The target was shikimate kinase from Acinetobacter: MIIHFIGPGGAGKTTTAIHLAQKIGVSYHDLDQCFLTAEGNISQYINKNSYSGYAIRNIQLYLKIRESLDPTRLNIIVCSSGFMTYQIDICPSYKKIRQEIESNPFTFLLIPSLEIESCTKEIIRRQLKRSYLDSSIEKEEKKIRSRFPIFIDFKCKKILTNDNPENIAEVIYTHLLDLIPLT

The starting binder was a 126-residue nanobody: DVQLVESGGGLVQAGGSLRVSCAASGRNVRISAVGWFRQAPGKEREFVAAIKVVSGNTYYADSVKGRFTISRDSAKNTVYLQMNSLKPEDTAVYYCAAQVKSGDRDVYDPDNYNYWGQGTQVTVSS

Computed backbone of the complex, before any changes:
């Protein structure tokens, strides 16, 4: 059984995954961290290999993680912010992977708001507080806005990240109890 | 409220096997863990085994480890305790119990369980 966290950058996916994994005693796997370990800096990789090259490699790494997991154990996979937003024909396997993640009852979209203006504003505010945000705010805002309709259209459970990560993890835990109830 | 009903107790010879069941029923209660406890005459209730609902993680008392297996069947709202290589010392009333909401509570302490069944007798003859 695999829990997927999807959503835009700055939505709190990794922080929430850490708290949830600790709370329920399971492992989490961060796809961006796995990419960093395997290939190095993502931005440098994109500059060298194009975004399409990065996306194809990221899909391969996702499959490698998924295939390495014990199917009898519960695991959390934190997807990269763009992972569910690639062009559908980017590689032969991607359409099926995206459909499997979307239809999985344990997939959660983490997002600050379901309203595009509030969501964009909040993500930008969070990213400005980080030491590594240094590029064009206009470019980042465009990226968030272009991806927002794609995320909202997914048929998966949506979790607002409008609280501290520990409380968000508790909300997700409550949903997991409802999905696999003993009563 | 949650109701827990044990079944499958009985008389068995030493070395034998028995499976006890705990059927859970009720409304709007989020069970986070199910535990089995046992009480022999004149003794305190003691922990036997537990399973956490979300993770599937299992926990066993040292005295039953390797002989007993806890499992669940969510399709039937039932938790099972398979008891193998039974000894006369395993003779007791077996109770199932449920924790609600918290996923990180200690499973070994009976005070952490909110709901209790009425028990099923297990008797192991020499």
């Amino acid at each position: 059984m695999i829990i997927h966290f999807i959503g835009p950058g700055g939505a709190g996916k990794t922080t929430t995954a850490i708290h949830l994994a600790q709370k329920i005693g399971v492992s989490y796997h961060d796809l961006d961290q796995c990419f960093l370990t395997a290939e190095g800096n993502i931005s440098q990789y994109i500059n060298k290999n194009s975004y399409s090259g990065y996306a194809i490699r990221n899909i391969q790494l996702y499959l490698k993680i998924r295939e390495s997991l014990d199917p009898t154990r519960l695991n959390i996979i934190v997807c990269s912010s763009g992972f569910m937003t690639y062009q559908i024909d980017i590689c032969p396997s991607y359409k099926k992977i995206r459909q499997e993640i979307e239809s999985n009852p344990f997939t959660f979209l983490l997002i600050p708001s379901l309203e595009i203006e509030s969501c964009t504003k909040e993500i930008i505010r969070r990213q400005l507080k980080r030491s590594y945000l240094d590029s064009s705010i206009e470019k980042e805002e465009k990226k968030i806005r272009s991806r927002f309709p794609i995320f909202i259209d997914f048929k998966c459970k949506k979790i607002l990240t409008n609280d501290n990560p520990e409380n968000i993890a508790e909300v997700i835990y409550t949903h997991l109890l409802d999905l696999i109830p003993l009563t | 409220d949650v109701q827990l009903v044990e079944s499958g107790g009985g008389l068995v010879q030493a070395g034998g096997s028995l499976r006890v069941s705990c059927a859970a029923s009720g409304r709007n209660v989020r069970i986070s863990a199910v535990g089995w406890f046992r009480q022999a005459p004149g003794k305190e209730r003691e922990f036997v085994a537990a399973i956490k609902v979300v993770s599937g993680n299992t926990y066993y008392a040292d005295s039953v480890k390797g002989r007993f297996t806890i499992s669940r069947d969510s399709a039937k709202n039932t938790v099972y305790l398979q008891m193998n290589s039974l000894k006369p010392e395993d003779t007791a009333v077996y109770y199932c119990a449920a924790q609600v909401k918290s996923g990180d509570r200690d499973v070994y302490d009976p005070d952490n369980y909110n709901y209790w069944g009425q028990g099923t007798q297990v008797t192991v003859s020499s």

Residues are numbered sequentially along each chain, not by an antibody scheme. Nothing was measured in a lab: every structure and outcome here was computed.

The site lay along the target's last helix and its C-terminal tail. On the helix, binder R30 in CDR1 rested against T174 and L177 and formed a salt bridge with D178, while the backbone of G103 in CDR3 hydrogen-bonded to Y173. V54 in CDR2 sat on a hydrophobic patch made of target Y173, L176, L177 and I180. In the tail, target L182 was surrounded by binder A24, I31, R72, N77 and V79. R72 also hydrogen-bonded to the backbone of target I180 and P181, and the backbone of binder V29 to target T183.

## Trial 1: V54I

The V54I variant was predicted to bind worse than the starting design, which remained the current lead. Valine at this CDR2 position had fitted against target Y173, L176, L177 and I180, but with isoleucine the binder could not be placed reliably. Isoleucine is only one carbon larger, so the patch may have had little room to spare.

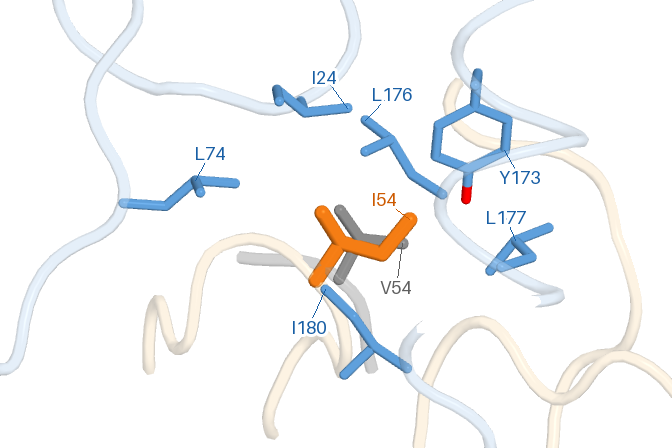
Binder mutation V54I beside target Y173, L176, L177 and I180, with the old side chain in gray, the new one in orange and target residues in blue. Dashes in these pictures mark polar contacts in a single prediction; the discussion ignores those that don't recur across predictions.

## Trial 2: G103A/Y108R

Bearing G103A/Y108R, both in CDR3, the binder was predicted to bind more strongly, and it became the current lead. G103 had offered a backbone hydrogen bond to target Y173, whereas alanine nestled against both K23 and Y173. Position 108 had no consistent contact as either tyrosine or arginine. The added methyl group was the more obvious explanation, though neither mutation was tested alone.

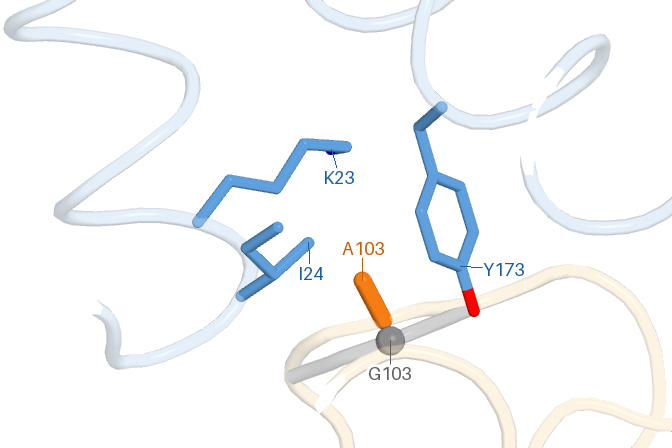
Binder mutation G103A with target K23, I24 and Y173.

## Trial 3: S102E

S102E amounted to a predicted upgrade to binding and was carried forward. Serine and glutamate at this CDR3 position both only grazed target Y173, so the contacts did not explain the gain.

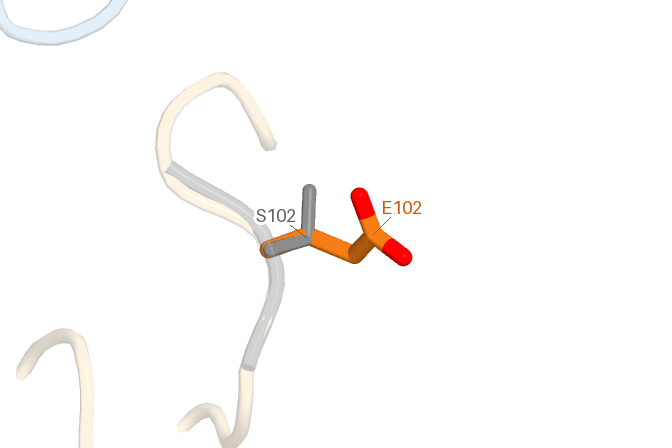
Binder mutation S102E, with no target residue near enough to be drawn.

## Trial 4: S55T/D104T

The S55T/D104T variant was computed to bind far worse than the current lead and was dropped. In CDR2, S55 had brushed target I24, V26 and L74, and threonine settled against I24. In CDR3, threonine lay against target K23, which D104 had scarcely reached. Despite these closer contacts, binder N57 lost a hydrogen bond to the backbone of target G25. That loss, or the removal of a negative charge near K23, could have been responsible.

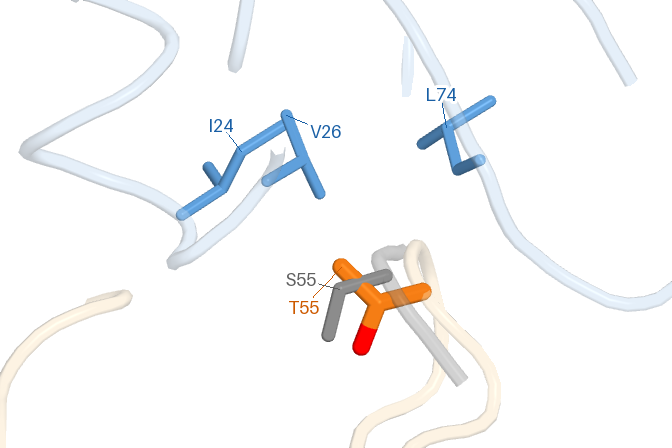
Binder mutation S55T with target I24, V26 and L74.

## Trial 5: R30F

With R30F in CDR1, the binder was expected to bind far less strongly, and the current lead stood. Arginine had lain across target T174 and L177 while pairing with D178; the phenylalanine variant had no dependable placement. An aromatic ring supplies nonpolar surface but cannot form a salt bridge, which suggested that this stretch of helix favored arginine's combination of reach and charge.

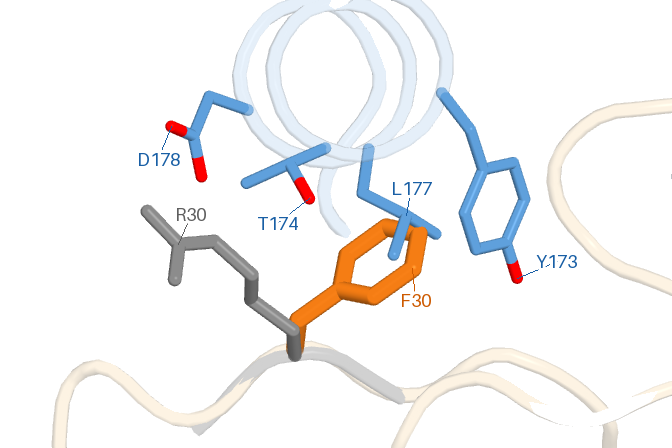
Binder mutation R30F, laid onto the earlier design's pose, with target Y173, T174, L177 and D178.

## Trial 6: G26L

G26L came out as a large downgrade to predicted binding and was not kept. This CDR1 glycine had only skimmed target T183, while leucine pressed against L182 and T183. Binder R30 and V53 gained contacts with target D178 and L177, respectively, and binder K101 gained a salt bridge to E170.

However, the existing hold on the tail loosened. Binder V29 lost its hydrogen bond to T183, I31 its contact with L182, and R72 its hydrogen bond to I180. The leucine may have pushed the tail out of a more favorable position.

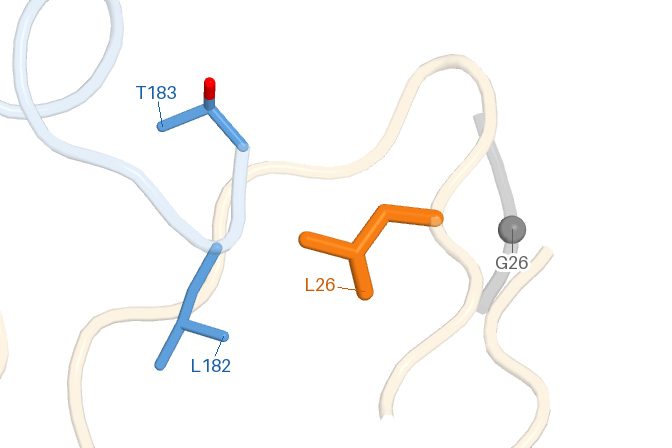
Binder mutation G26L with target L182 and T183.

## Trial 7: V54L/S55Y

The V54L/S55Y variant bound far worse in the prediction and was set aside. In the current lead, V54 lay against target Y173, L176 and L177, with S55 at the edge of I24, V26 and L74. Once both CDR2 residues were enlarged, no convincing complex emerged. Crowding would fit both this result and V54I, although the two mutations could not be judged separately.

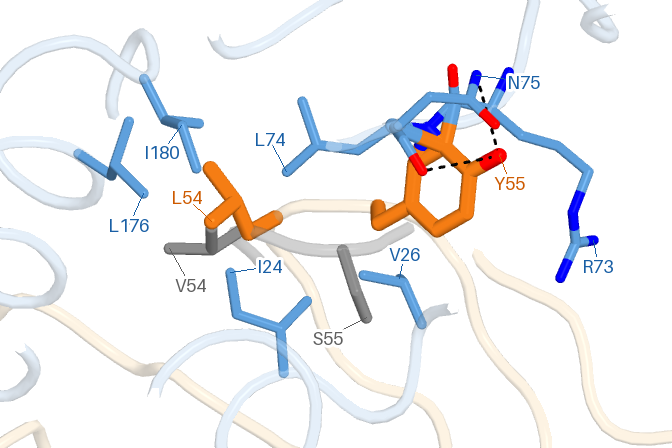
Binder mutations V54L/S55Y with target residues including I24, V26, L74, L176 and I180.

## Trial 8: R30K/E102I

Carrying R30K/E102I, the binder was predicted to bind less strongly, so neither mutation was retained. Lysine preserved the salt bridge with target D178 and the contact with L177, but gave up T174. Position 102 still made only glancing contact with Y173. A positive charge alone may not have replaced arginine's broader end group, but removing the glutamate gained in trial 3 could also have accounted for the decline.

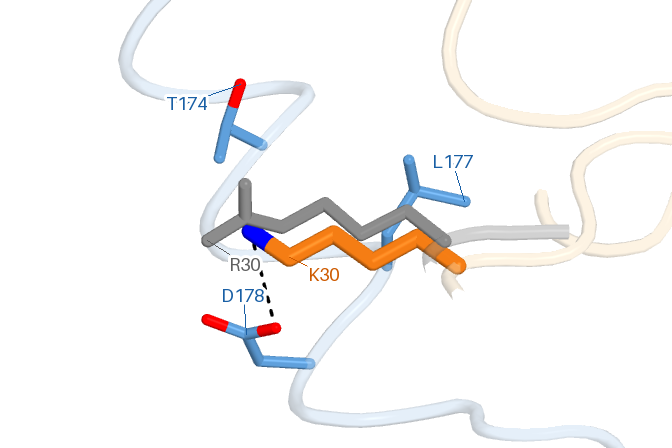
Binder mutation R30K with target T174, L177 and D178.

## Trial 9: K101I/A103Y

K101I/A103Y was a steep downgrade to computed binding and left the current lead in place. In CDR3, the backbone of K101 had hydrogen-bonded to target Y173, and A103 had fitted against K23 and Y173. The variant could not be positioned with confidence. Tyrosine was perhaps too large for a space that suited alanine, though the loss of lysine may also have mattered.

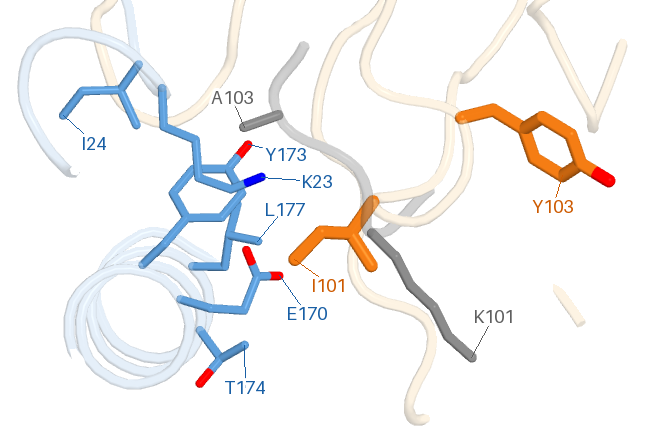
Binder mutations K101I/A103Y with target residues including K23, E170 and Y173.

## Trial 10: E102K/D104E

The E102K/D104E variant was predicted to bind better and took over as the current lead. D104 had hardly touched target K23, but glutamate, one methylene longer, formed a salt bridge with it. This also placed its negative charge near target E166 and E170, a possible cost. K102 made only faint contact with E170 and Y173, though its positive charge may have suited that acidic neighborhood. The new salt bridge was a plausible source of the gain, but the two CDR3 mutations arrived together.

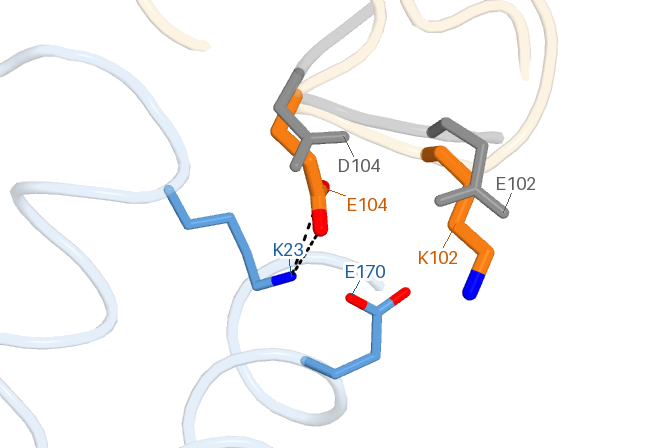
Binder mutations E102K/D104E with target K23 and E170.

## Trial 11: G26S/I31L

With G26S/I31L in CDR1, the binder was modelled as binding far less strongly, and the pair was discarded. Serine sat closer against target T183 than glycine had. Leucine merely brushed L177, L182 and T183, where isoleucine had rested firmly on L182. Binder V53 picked up contact with L182, but A24 lost it, and R72 lost its hydrogen bonds to both I180 and P181. As in trial 6, a side chain at position 26 coincided with a disturbed tail, although I31L may have shared the blame.

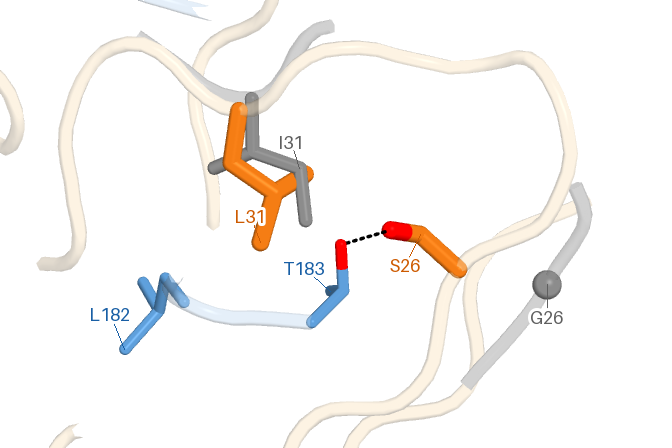
Binder mutations G26S/I31L with target L182 and T183.

## Trial 12: S32T/N57H

S32T/N57H counted as a major downgrade to predicted binding and was not carried forward. Locally, both mutations looked harmless. In CDR1, threonine turned serine's slight contact with target L177 into a closer one. In CDR2, histidine kept asparagine's hydrogen bond to the backbone of target G25 and also leaned on that residue.

Binder V2, V34 and V53 gained contacts along the tail, but A103 came away from target K23 and Y173, and E104 lost its salt bridge. The extra tail contacts apparently did not make up for the loosening of CDR3.

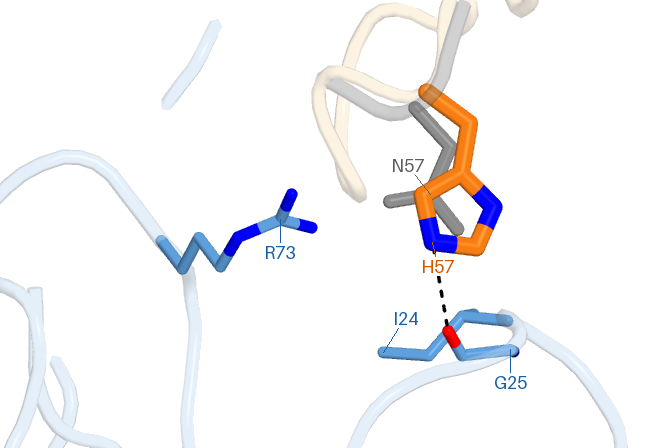
Binder mutation N57H with target I24, G25 and R73.

## Trial 13: R30Y/E104K

The R30Y/E104K variant was expected to bind far worse, and the current lead was unchanged. The mutations removed the binder's salt-bridge partners for target D178 and K23, and no trustworthy arrangement of the complex was found. Losing both pairs was a likely cause, perhaps compounded by repulsion between the new lysine and K23.

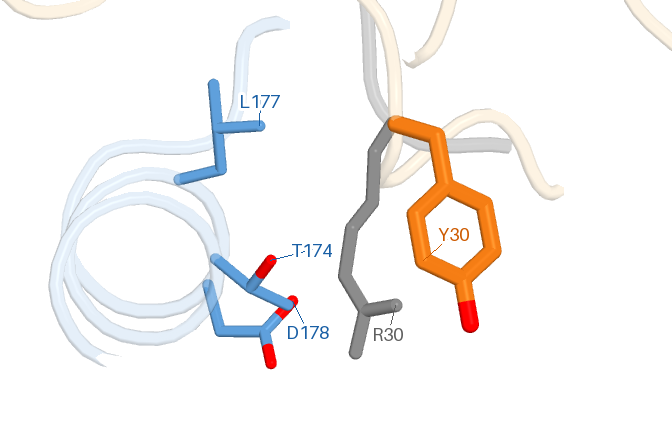
Binder mutation R30Y, laid onto the earlier design's pose, with target T174, L177 and D178.

## Trial 14: E104T

Bearing E104T alone, the binder was predicted to bind far less strongly, so glutamate stayed. Threonine still lay against target K23 but could not form the salt bridge. This single mutation suggested that the charge pair was worth considerably more than any relief from repulsion by target E166 and E170.

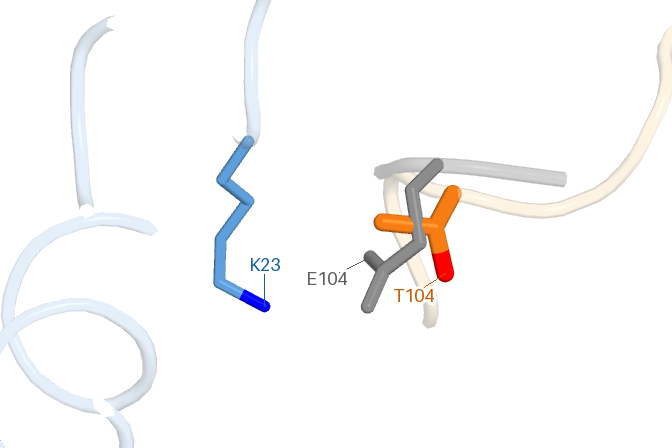
Binder mutation E104T with target K23.

## Trial 15: R30G/E104D

R30G/E104D was a large downgrade to computed binding and was rejected. Glycine retained only a trace of contact with target L177, giving up arginine's hold on T174 and D178. Aspartate kept the negative charge at 104 but scarcely reached K23. A new hydrogen bond from the backbone of binder R27 to target T183 seemingly could not offset the loss of both salt bridges.

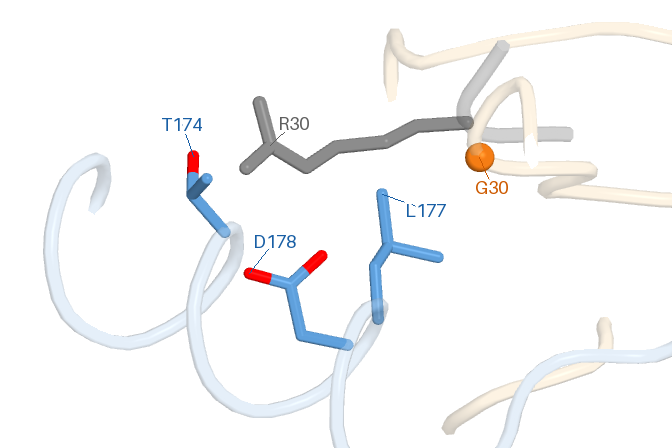
Binder mutation R30G with target T174, L177 and D178.

## The final design

The best design overall came from trial 10 and differed from the start by S102K/G103A/D104E/Y108R, all in CDR3. It was predicted to bind far better than the starting nanobody, with moderate confidence in the modelled interface.

Its sequence was: DVQLVESGGGLVQAGGSLRVSCAASGRNVRISAVGWFRQAPGKEREFVAAIKVVSGNTYYADSVKGRFTISRDSAKNTVYLQMNSLKPEDTAVYYCAAQVKKAERDVRDPDNYNYWGQGTQVTVSS

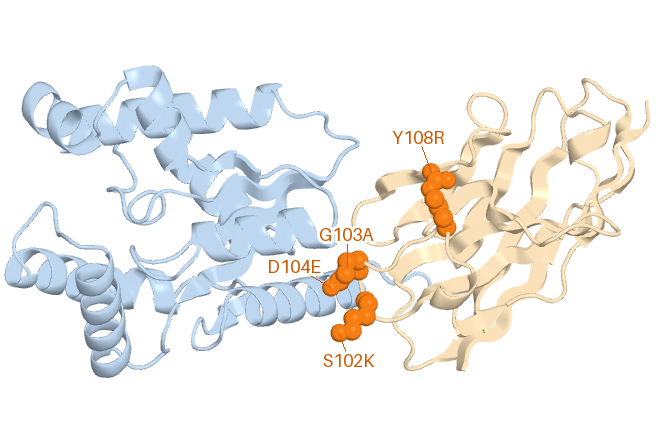
The whole final complex, with the target in pale blue, the binder in pale orange and side chains that differ from the start as orange spheres.

## What this target wants

The predictions favored a binder with two salt bridges made by long side chains: arginine at 30, crossing target T174 and L177 to reach D178, and glutamate at 104, reaching K23. Every variant that replaced either fared worse, including those that kept the charge, although only R30F and E104T were isolated.

Elsewhere they favored compact residues: valine at 54 on the hydrophobic patch, and alanine at 103 against target K23 and Y173. Small polar residues suited 55 and 57, where the final design's serine and asparagine hydrogen-bonded to the backbone of target I24 and G25. Charged residues at 102 and 108 accompanied gains without a clear structural role.

At the tail, the predictions favored keeping target L182 enclosed by binder A24, I31, R72, N77 and V79, with the hydrogen bonds of R72 intact and glycine at 26. They argued against extra bulk at 26 and 54, and less directly at 55 and 103, and against any new contact that came at the expense of these salt bridges and backbone hydrogen bonds.